The surface this antibody covered was a pair of strands and the loop between them, with a small hydrophobic patch bordered by lysines and arginines. It belonged to a glutathione peroxidase from Pseudomonadota.

Here was the target sequence: MNDITQLPPFPDRLSVDPRSPYYNAAVLEHDVGIKLDNKERINVEEYCISEGWIKVAAGKARDRKGNPMTIKVKGKVEPFYR

And here was the starting antibody Fv: VH: EVQLQQSGAELVRAGSSVKMSCKASGYTFTDYDMNWVKQRPGQGLEWIGYIDPEDDDTKYNEKFKGKTTLTVDKSSSTAYMQLRSLTSEDSAVYFCARDLNDDGVIEFGYWGQGTTLTVSS VL: DIQMTQTTSSLSASLGDRVTISCRASQDIEKLLNWYQQKPDGTVKLLIYYNDILQSGVPSRFSGSGSGTDYSLTISNLEQEDIATYFCQQSYSDRTTFGGGTKLEIK

Predicted complex (target, then binder):
């Protein structure tokens, strides 16, 4: 009855920004979670498994160029479907 | 290995200027902002400003505007801080510190050993 | 500017203790809070960034927590090498500021 083969494999790098070359609508239409060093992190905007980092949105903060702040955090990246 | 080697202690007269250095190694110098931090004896830490070595863009703590000039020499991977019109309030240890990542967030991942400045009357 | 307050200026504890150092911001800093350790010889290193992320090489007995305006650094199983002054710092604003520091002594 259930067809679990509908879930696409996670790419090495994934971004939620539609303008990114790493955007992937097929993956992002599902409920995606991200663990860094075995602890789930929220507000993740991009990850890279092979390089070992995530980028996290920091709410209302702005970087020195006035863009919404994202924070690069290094560690073991593990995406999953909820 | 990232290293920041600062110039030696300075003893200078009030009213004069001083220029101290921070030589970077172990990374691509132009990829990360360089910050400067002041610590007066027995006191906390106070951010002075940063410089982007790629384009010489600077941001200063307002308290230090007019007192401080930050520069870099890309060819020697060295950051400089000049303090002018010295008073006894400028006697402190001064640190250079590199941002942890290239993400524009001011997180001091690597620190120099500090340069002690003593201003005499 | 955002003011960072560490109300405890010095703290004494015994080896093996669990200690907590507090830091309060004058406004919500959205977990953009870092912790630094300054050893007695004056050397400074980053311990924790983004509230609870350990910098590479920092022992797991250090941990950070908090949200909004209230943050803390916890050191479990206190060791002799932990004699130092601990500073919090907000990176929410491009005009970063530090707390006044908390000096830790071991008896």
């Amino acid at each position: 009855m259930n067809d679990i083969t509908q879930l696409p494999p996670f790419p090495d790098r994934l971004s939620v920004d539609p303008r990114s070359p790493y955007y992937n609508a097929a993956v992002l239409e599902h409920d995606v979670g991200i663990k860094l060093d075995n602890k789930e992190r929220i507000n993740v905007e991009e990850y890279c498994i092979s390089e070992g980092w995530i980028k996290v949105a920091a709410g209302k903060a702005r970087d020195r160029k006035g863009n919404p702040m994202t924070i690069k955090v290094k560690g073991k990246v593990e995406p999953f479907y909820r | 290995e990232v290293q920041l080697q600062q110039s030696g202690a300075e003893l200078v007269r009030a009213g004069s200027s001083v220029k101290m250095s921070c030589k970077a190694s172990g990374y691509t110098f132009t990829d990360y902002d360089m910050n400067w931090v002041k610590q007066r004896p027995g006191q906390g830490l106070e951010w002075i400003g940063y410089i982007d070595p790629e384009d010489d863009d600077t941001k200063y703590n307002e308290k230090f505007k007019g007192k401080t000039t930050l520069t870099v020499d890309k060819s020697s991977s060295t950051a400089y801080m000049q303090l002018r019109s010295l008073t006894s309030e400028d006697s402190a240890v001064y640190f250079c510190a590199r941002d942890l990542n290239d993400d524009g967030v001011i997180e001091f991942g690597y620190w120099g050993q500090g340069t002690t400045l003593t201003v005499s009357s | 500017d955002i003011q960072m307050t560490q109300t405890t200026s010095s703290l004494s504890a015994s080896l093996g203790d669990r200690v907590t150092i507090s830091c309060r911001a004058s406004q919500d800093i959205e977990k953009l809070l870092n912790w630094y350790q300054q050893k007695p010889d004056g050397t400074v290193k980053l311990l924790i960034y983004y509230n609870d992320i350990l910098q590479s090489g920092v022992p797991s007995r250090f941990s950070g927590s908090g949200s909004g305006t209230d943050y803390s650094l916890t050191i479990s199983n206190l060791e002799q090498e932990d004699i130092a002054t601990y500073f919090c710092q907000q990176s929410y604003s491009d005009r970063t500021t530090f707390g006044g520091g908390t000096k830790l002594e071991i008896k």

Every structure and outcome I describe came from computational prediction and scoring of the interface, not from measurement. I'll mark the binder's heavy and light chains as H: and L:, numbered sequentially along each chain, and leave target residues unprefixed.

The first mutant, H:Gly104Phe/L:Glu30Asp, ranked higher than the start. In CDR-H3, the glycine had only grazed Asp63 and Arg64, whereas phenylalanine lay against Asp63 and Lys65 and made a backbone-to-backbone hydrogen bond with Arg64. In CDR-L1, the shorter acid kept its hydrogen bond to the Lys60 backbone. Fuller contact with the target loop may have helped, though neither edit was tested alone. Both went into the running best.

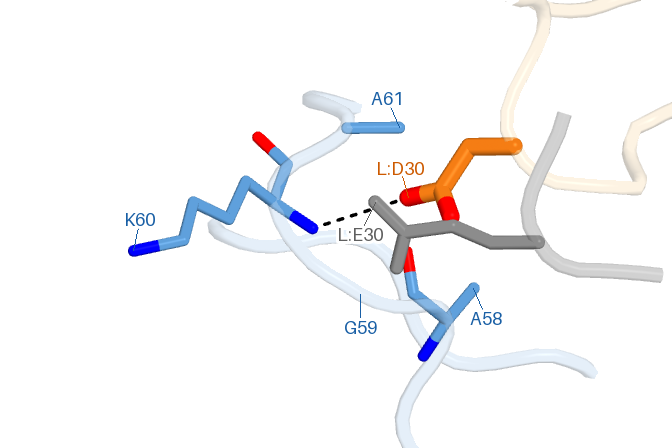
L:Glu30Asp is shown near Ala58, Gly59, Lys60 and Ala61, with the old side chain gray, the new one orange and target residues blue. Here and below, any dashes link polar atoms that lie close in one sampled model; the discussion ignores those that don't recur across predictions.

H:Asp56Gly left the prediction about where it was. Neither residue at this CDR-H2 position held a steady contact with the target, and the edit was not kept.

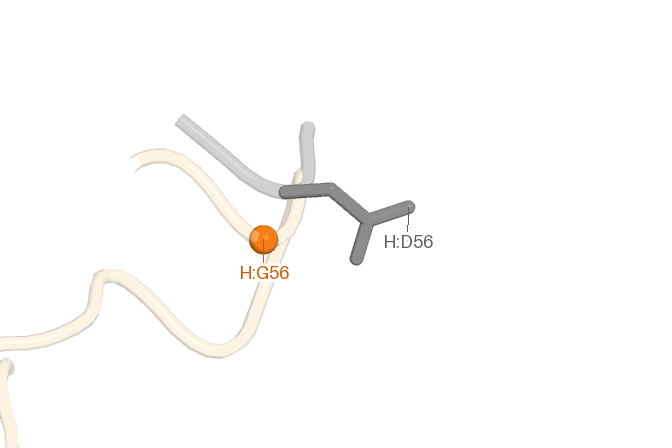
H:Asp56Gly is shown with no target residue close enough to draw.

L:Ile53Val was predicted to strengthen binding and joined the running best. The smaller CDR-L2 side chain still rested on Val73. Elsewhere, H:Asn101 gained a hydrogen bond to Lys74, H:Phe104 settled against Arg64, and L:Asp30 switched its bond from the backbone of Lys60 to that of Gly59. H:Asn35 lost a bond to Arg64, and H:Val105 left Ile71. Perhaps trimming the side chain let the interface seat differently.

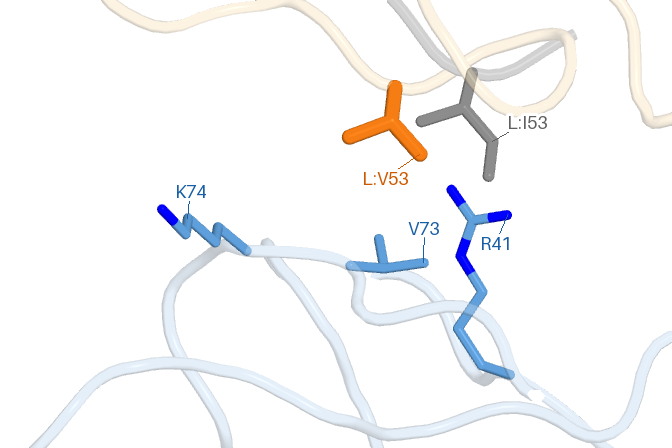
L:Ile53Val appears with Arg41, Val73 and Lys74.

L:Asp30Ser/L:Leu32Phe came out far behind in the prediction and was dropped. Serine gave up the bond to Gly59. The leucine, also in CDR-L1, had nestled among Ala58, Met69 and Ile71, while phenylalanine exchanged Met69 for Ala57. H:Val105 and H:Glu107 also came against Ile71. The ring may have fitted this patch poorly, but the paired edits shared the result.

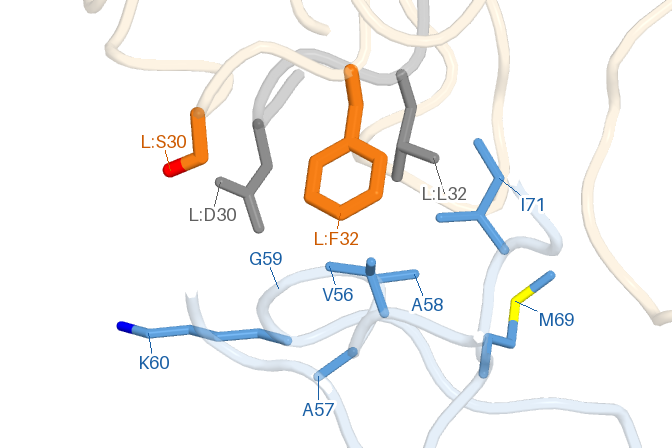
L:Asp30Ser/L:Leu32Phe is drawn with Val56 through Lys60, Met69 and Ile71.

With H:Asp103Asn, the design ranked lower, so the aspartate stayed. It had leaned on Lys72 and hydrogen-bonded to its backbone, whereas asparagine bonded to the backbone of Thr70. Its CDR-H3 neighbours let go too: H:Asn101 lost Lys74, and H:Asp102 lost its salt bridge to Lys72. Since the two side chains were similar in size, the negative charge probably helped hold this loop by the lysines.

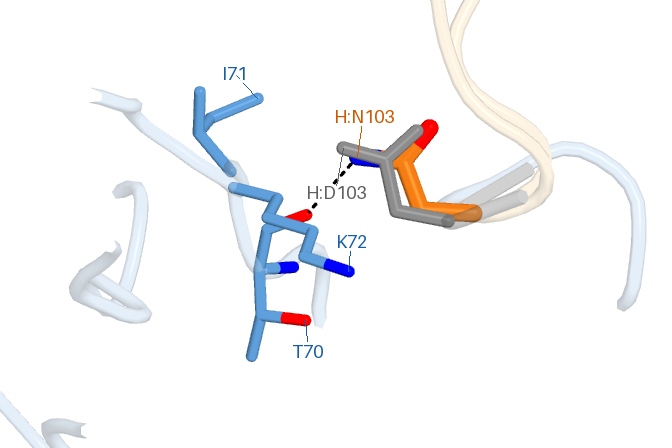
H:Asp103Asn is shown beside Thr70, Ile71 and Lys72.

L:Asp30Phe/L:Asp94Gln roughly tied with the running best and was set aside. Phenylalanine lost the Gly59 bond and found no lasting replacement. In CDR-L3, glutamine traded the aspartate's contact with Arg64 for a hydrogen bond to the Asp63 backbone. Either these contacts mattered little or the changes cancelled.

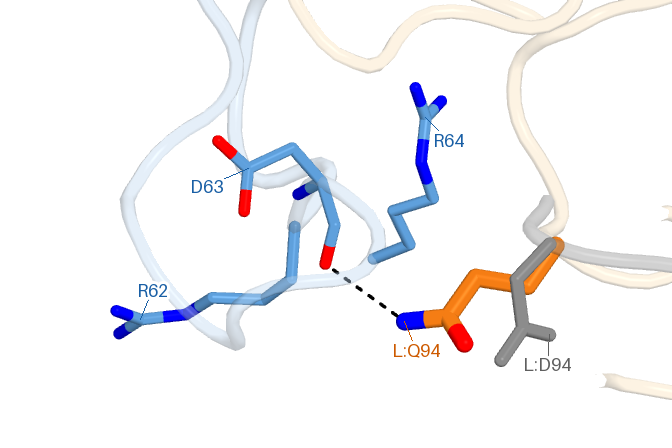
L:Asp94Gln appears with Arg62, Asp63 and Arg64.

The mutant H:Asp103Leu/L:Tyr92Leu was inferior by the score and went no further. H:Leu103 touched Lys55 and Lys72, but its side chain could not hydrogen-bond, and again the neighbouring links to Lys72 and Lys74 disappeared. In CDR-L3, the tyrosine had covered Ala61, which leucine merely brushed, and L:Asp30 lost its Gly59 bond. Either edit could have contributed, although the repeated CDR-H3 losses suggested a role for H:Asp103.

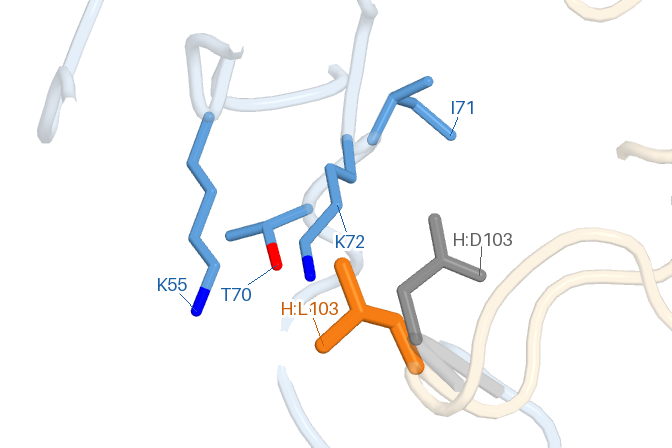
H:Asp103Leu is drawn with Lys55, Thr70, Ile71 and Lys72.

H:Phe104Asp made little difference to predicted binding, and phenylalanine remained. Aspartate preserved the contacts with Asp63, Arg64 and Lys65, along with backbone hydrogen bonding to Arg64. It added a salt bridge to Lys65 but brought like charge near Asp63, effects that may have offset each other. Evidently this position did not require an aromatic ring.

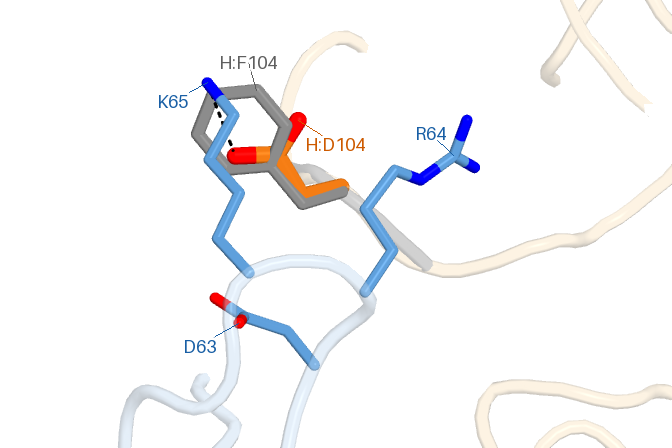
H:Phe104Asp is shown with Asp63, Arg64 and Lys65.

H:Tyr50Asp was predicted to diminish binding and was discarded. The CDR-H2 tyrosine had lain against Arg64, and aspartate formed a salt bridge there instead. Meanwhile, H:Phe104 lost its packing against Arg64 and Lys65, as did H:Asp103 against Lys72. My inference is that the broad ring supported the arginine in a way that another opposite charge could not.

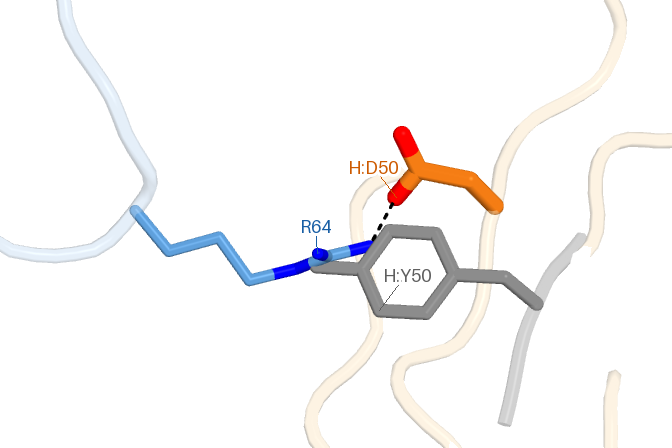
H:Tyr50Asp appears beside Arg64.

Reversing a charge with L:Asp94Arg left the ranking essentially unchanged, and the running best stood. Arginine touched Asp63 as well as Arg64, which the aspartate had already contacted. This position seemed fairly indifferent to the sign of its charge.

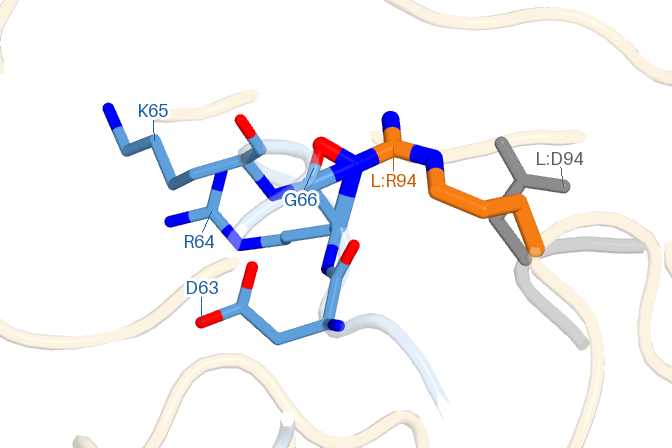
L:Asp94Arg is drawn with Asp63, Arg64, Lys65 and Gly66.

H:Asp33Ser/H:Asp57Ser came out about level in the prediction and was not adopted. In CDR-H1, H:Ser33 replaced packing and a salt bridge to Arg64 with a hydrogen bond. In CDR-H2, H:Ser57 lost only a glancing contact with Lys65. A neutral polar partner for Arg64 apparently sufficed here, at least in this pairing.

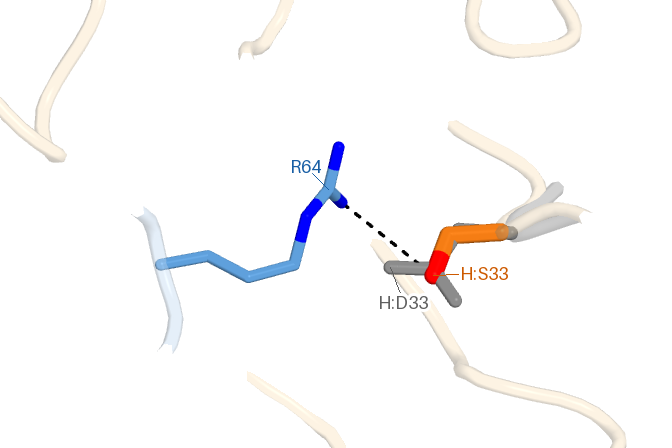
H:Asp33Ser is shown next to Arg64.

For H:Asp102Ile/H:Phe104Tyr, the prediction was weaker binding, and neither edit was kept. Tyrosine reproduced the phenylalanine's contacts with Asp63, Arg64 and Lys65. Isoleucine, however, forfeited the salt bridge to Lys72 and made no stable contact of its own. That loss seemed the likelier cause, though no mutant isolated it.

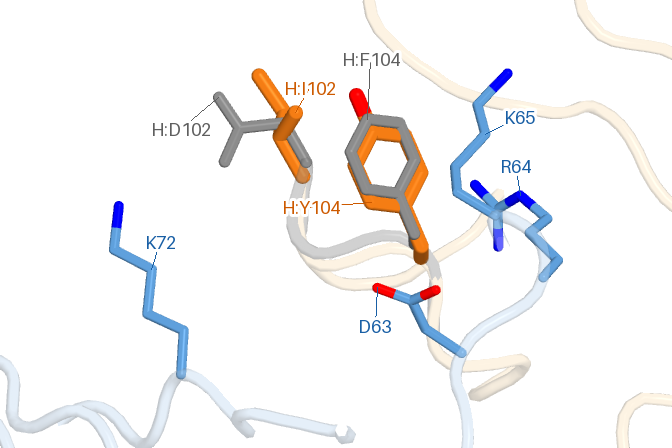
H:Asp102Ile/H:Phe104Tyr appears with Asp63, Arg64, Lys65 and Lys72.

H:Asp102Tyr/L:Leu32Arg ranked far lower and was abandoned. The complex could not be modelled reliably, so I can't describe its new contacts. The edits removed an acid that had paired with Lys72 and put a charge where leucine had met Ala58, Met69 and Ile71. Either could plausibly have been costly.

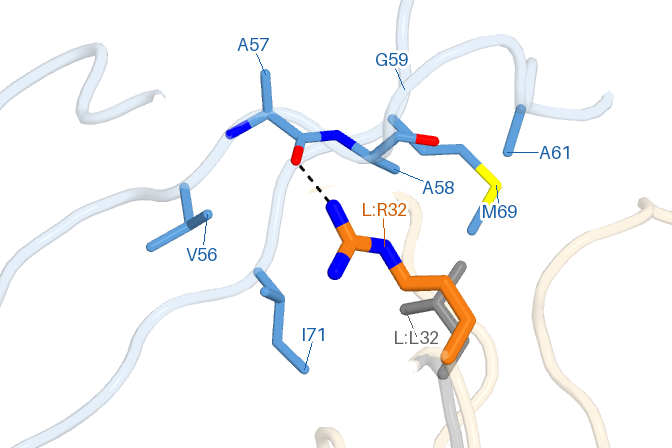
L:Leu32Arg is drawn with target residues including Ala58, Met69 and Ile71.

H:Glu107Ile was about equal by the score, so glutamate stayed in CDR-H3. It had scarcely reached Ile71, whereas isoleucine pressed against it, as did H:Val105. But L:Leu32 lost its own contact with Ile71, so the packing may simply have been redistributed.

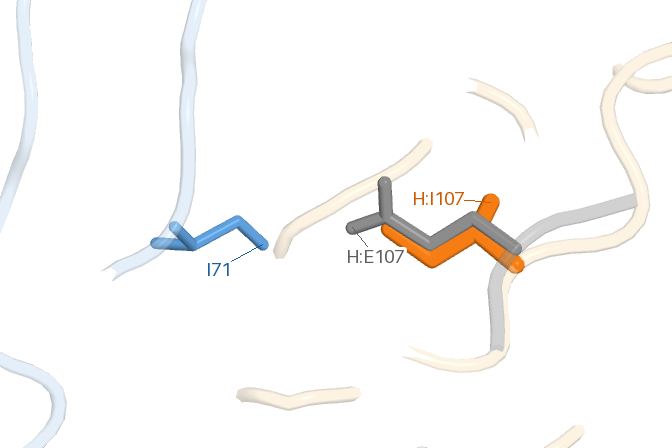
H:Glu107Ile is shown beside Ile71.

H:Asp52Gln/L:Leu32Tyr was predicted to weaken binding greatly and was not carried forward. No trustworthy arrangement of the complex emerged. H:Asp52, in CDR-H2, had only skimmed Lys65, while L:Leu32 had sat on the hydrophobic patch. Suspicion therefore fell on the larger replacement for leucine, though there were no new contacts to confirm it.

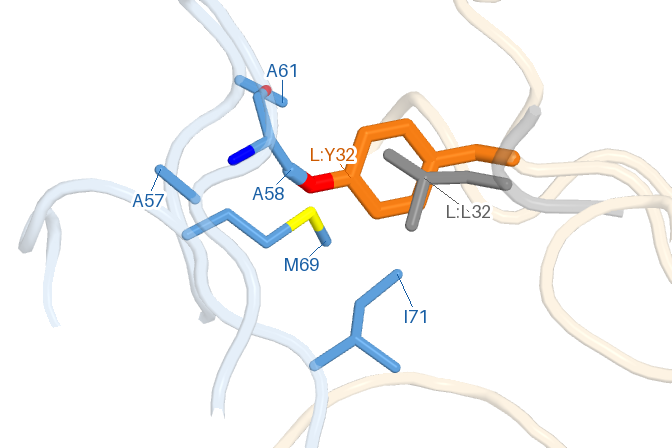
L:Leu32Tyr appears with Ala57, Ala58, Ala61, Met69 and Ile71.

L:Ser91Asn/L:Asp94Ser came out ahead in the prediction and became the running best. In CDR-L3, L:Asn91 only grazed Met69, just as serine had, while L:Ser94 gave up the aspartate's contact with Arg64. These contacts did not explain the gain.

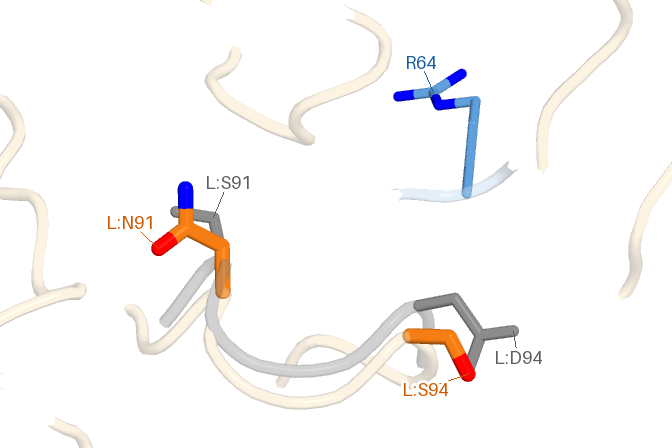
L:Ser91Asn/L:Asp94Ser is shown with Arg64.

That made the overall best design H:Gly104Phe/L:Glu30Asp/L:Ile53Val/L:Ser91Asn/L:Asp94Ser. It ranked far higher than the start, and its interface was predicted with confidence.

Here was its sequence: VH: EVQLQQSGAELVRAGSSVKMSCKASGYTFTDYDMNWVKQRPGQGLEWIGYIDPEDDDTKYNEKFKGKTTLTVDKSSSTAYMQLRSLTSEDSAVYFCARDLNDDFVIEFGYWGQGTTLTVSS VL: DIQMTQTTSSLSASLGDRVTISCRASQDIDKLLNWYQQKPDGTVKLLIYYNDVLQSGVPSRFSGSGSGTDYSLTISNLEQEDIATYFCQQNYSSRTTFGGGTKLEIK

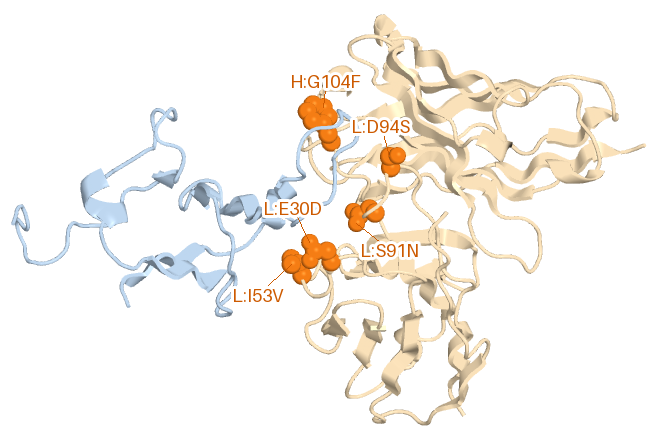
The whole final complex is shown with the target pale blue, the binder pale orange and the side chains that differ from the start as orange spheres.

So what did this target want from a binder? Along the strand bearing Lys72 and Lys74, the predictions favored a polar, acidic CDR-H3, with H:Asn101 and H:Asp103 hydrogen-bonding and H:Asp102 forming a salt bridge. At Arg64 and Lys65, they favored the ring of H:Tyr50 and probably a side chain at H:104 that reached the loop, whether phenylalanine or aspartate. H:Asp33, H:Asp99 and H:Asp52 supplied countercharges there, although H:Asp33 appeared replaceable. L:Asp52, never varied, paired with Lys39 and Arg41.

On the hydrophobic patch, the predictions favored modest aliphatic side chains, L:Leu32 and L:Val53, alongside the untested L:Tyr49, L:Tyr50 and H:Val105, with L:Tyr92 over Ala61. Positions L:30 and L:94 seemed more permissive. The predictions argued against removing the acids facing Lys72, against trading the H:Tyr50 ring for a salt bridge, and especially against aromatic or positively charged residues at L:32, where each replacement, always made with a second edit, came out far behind.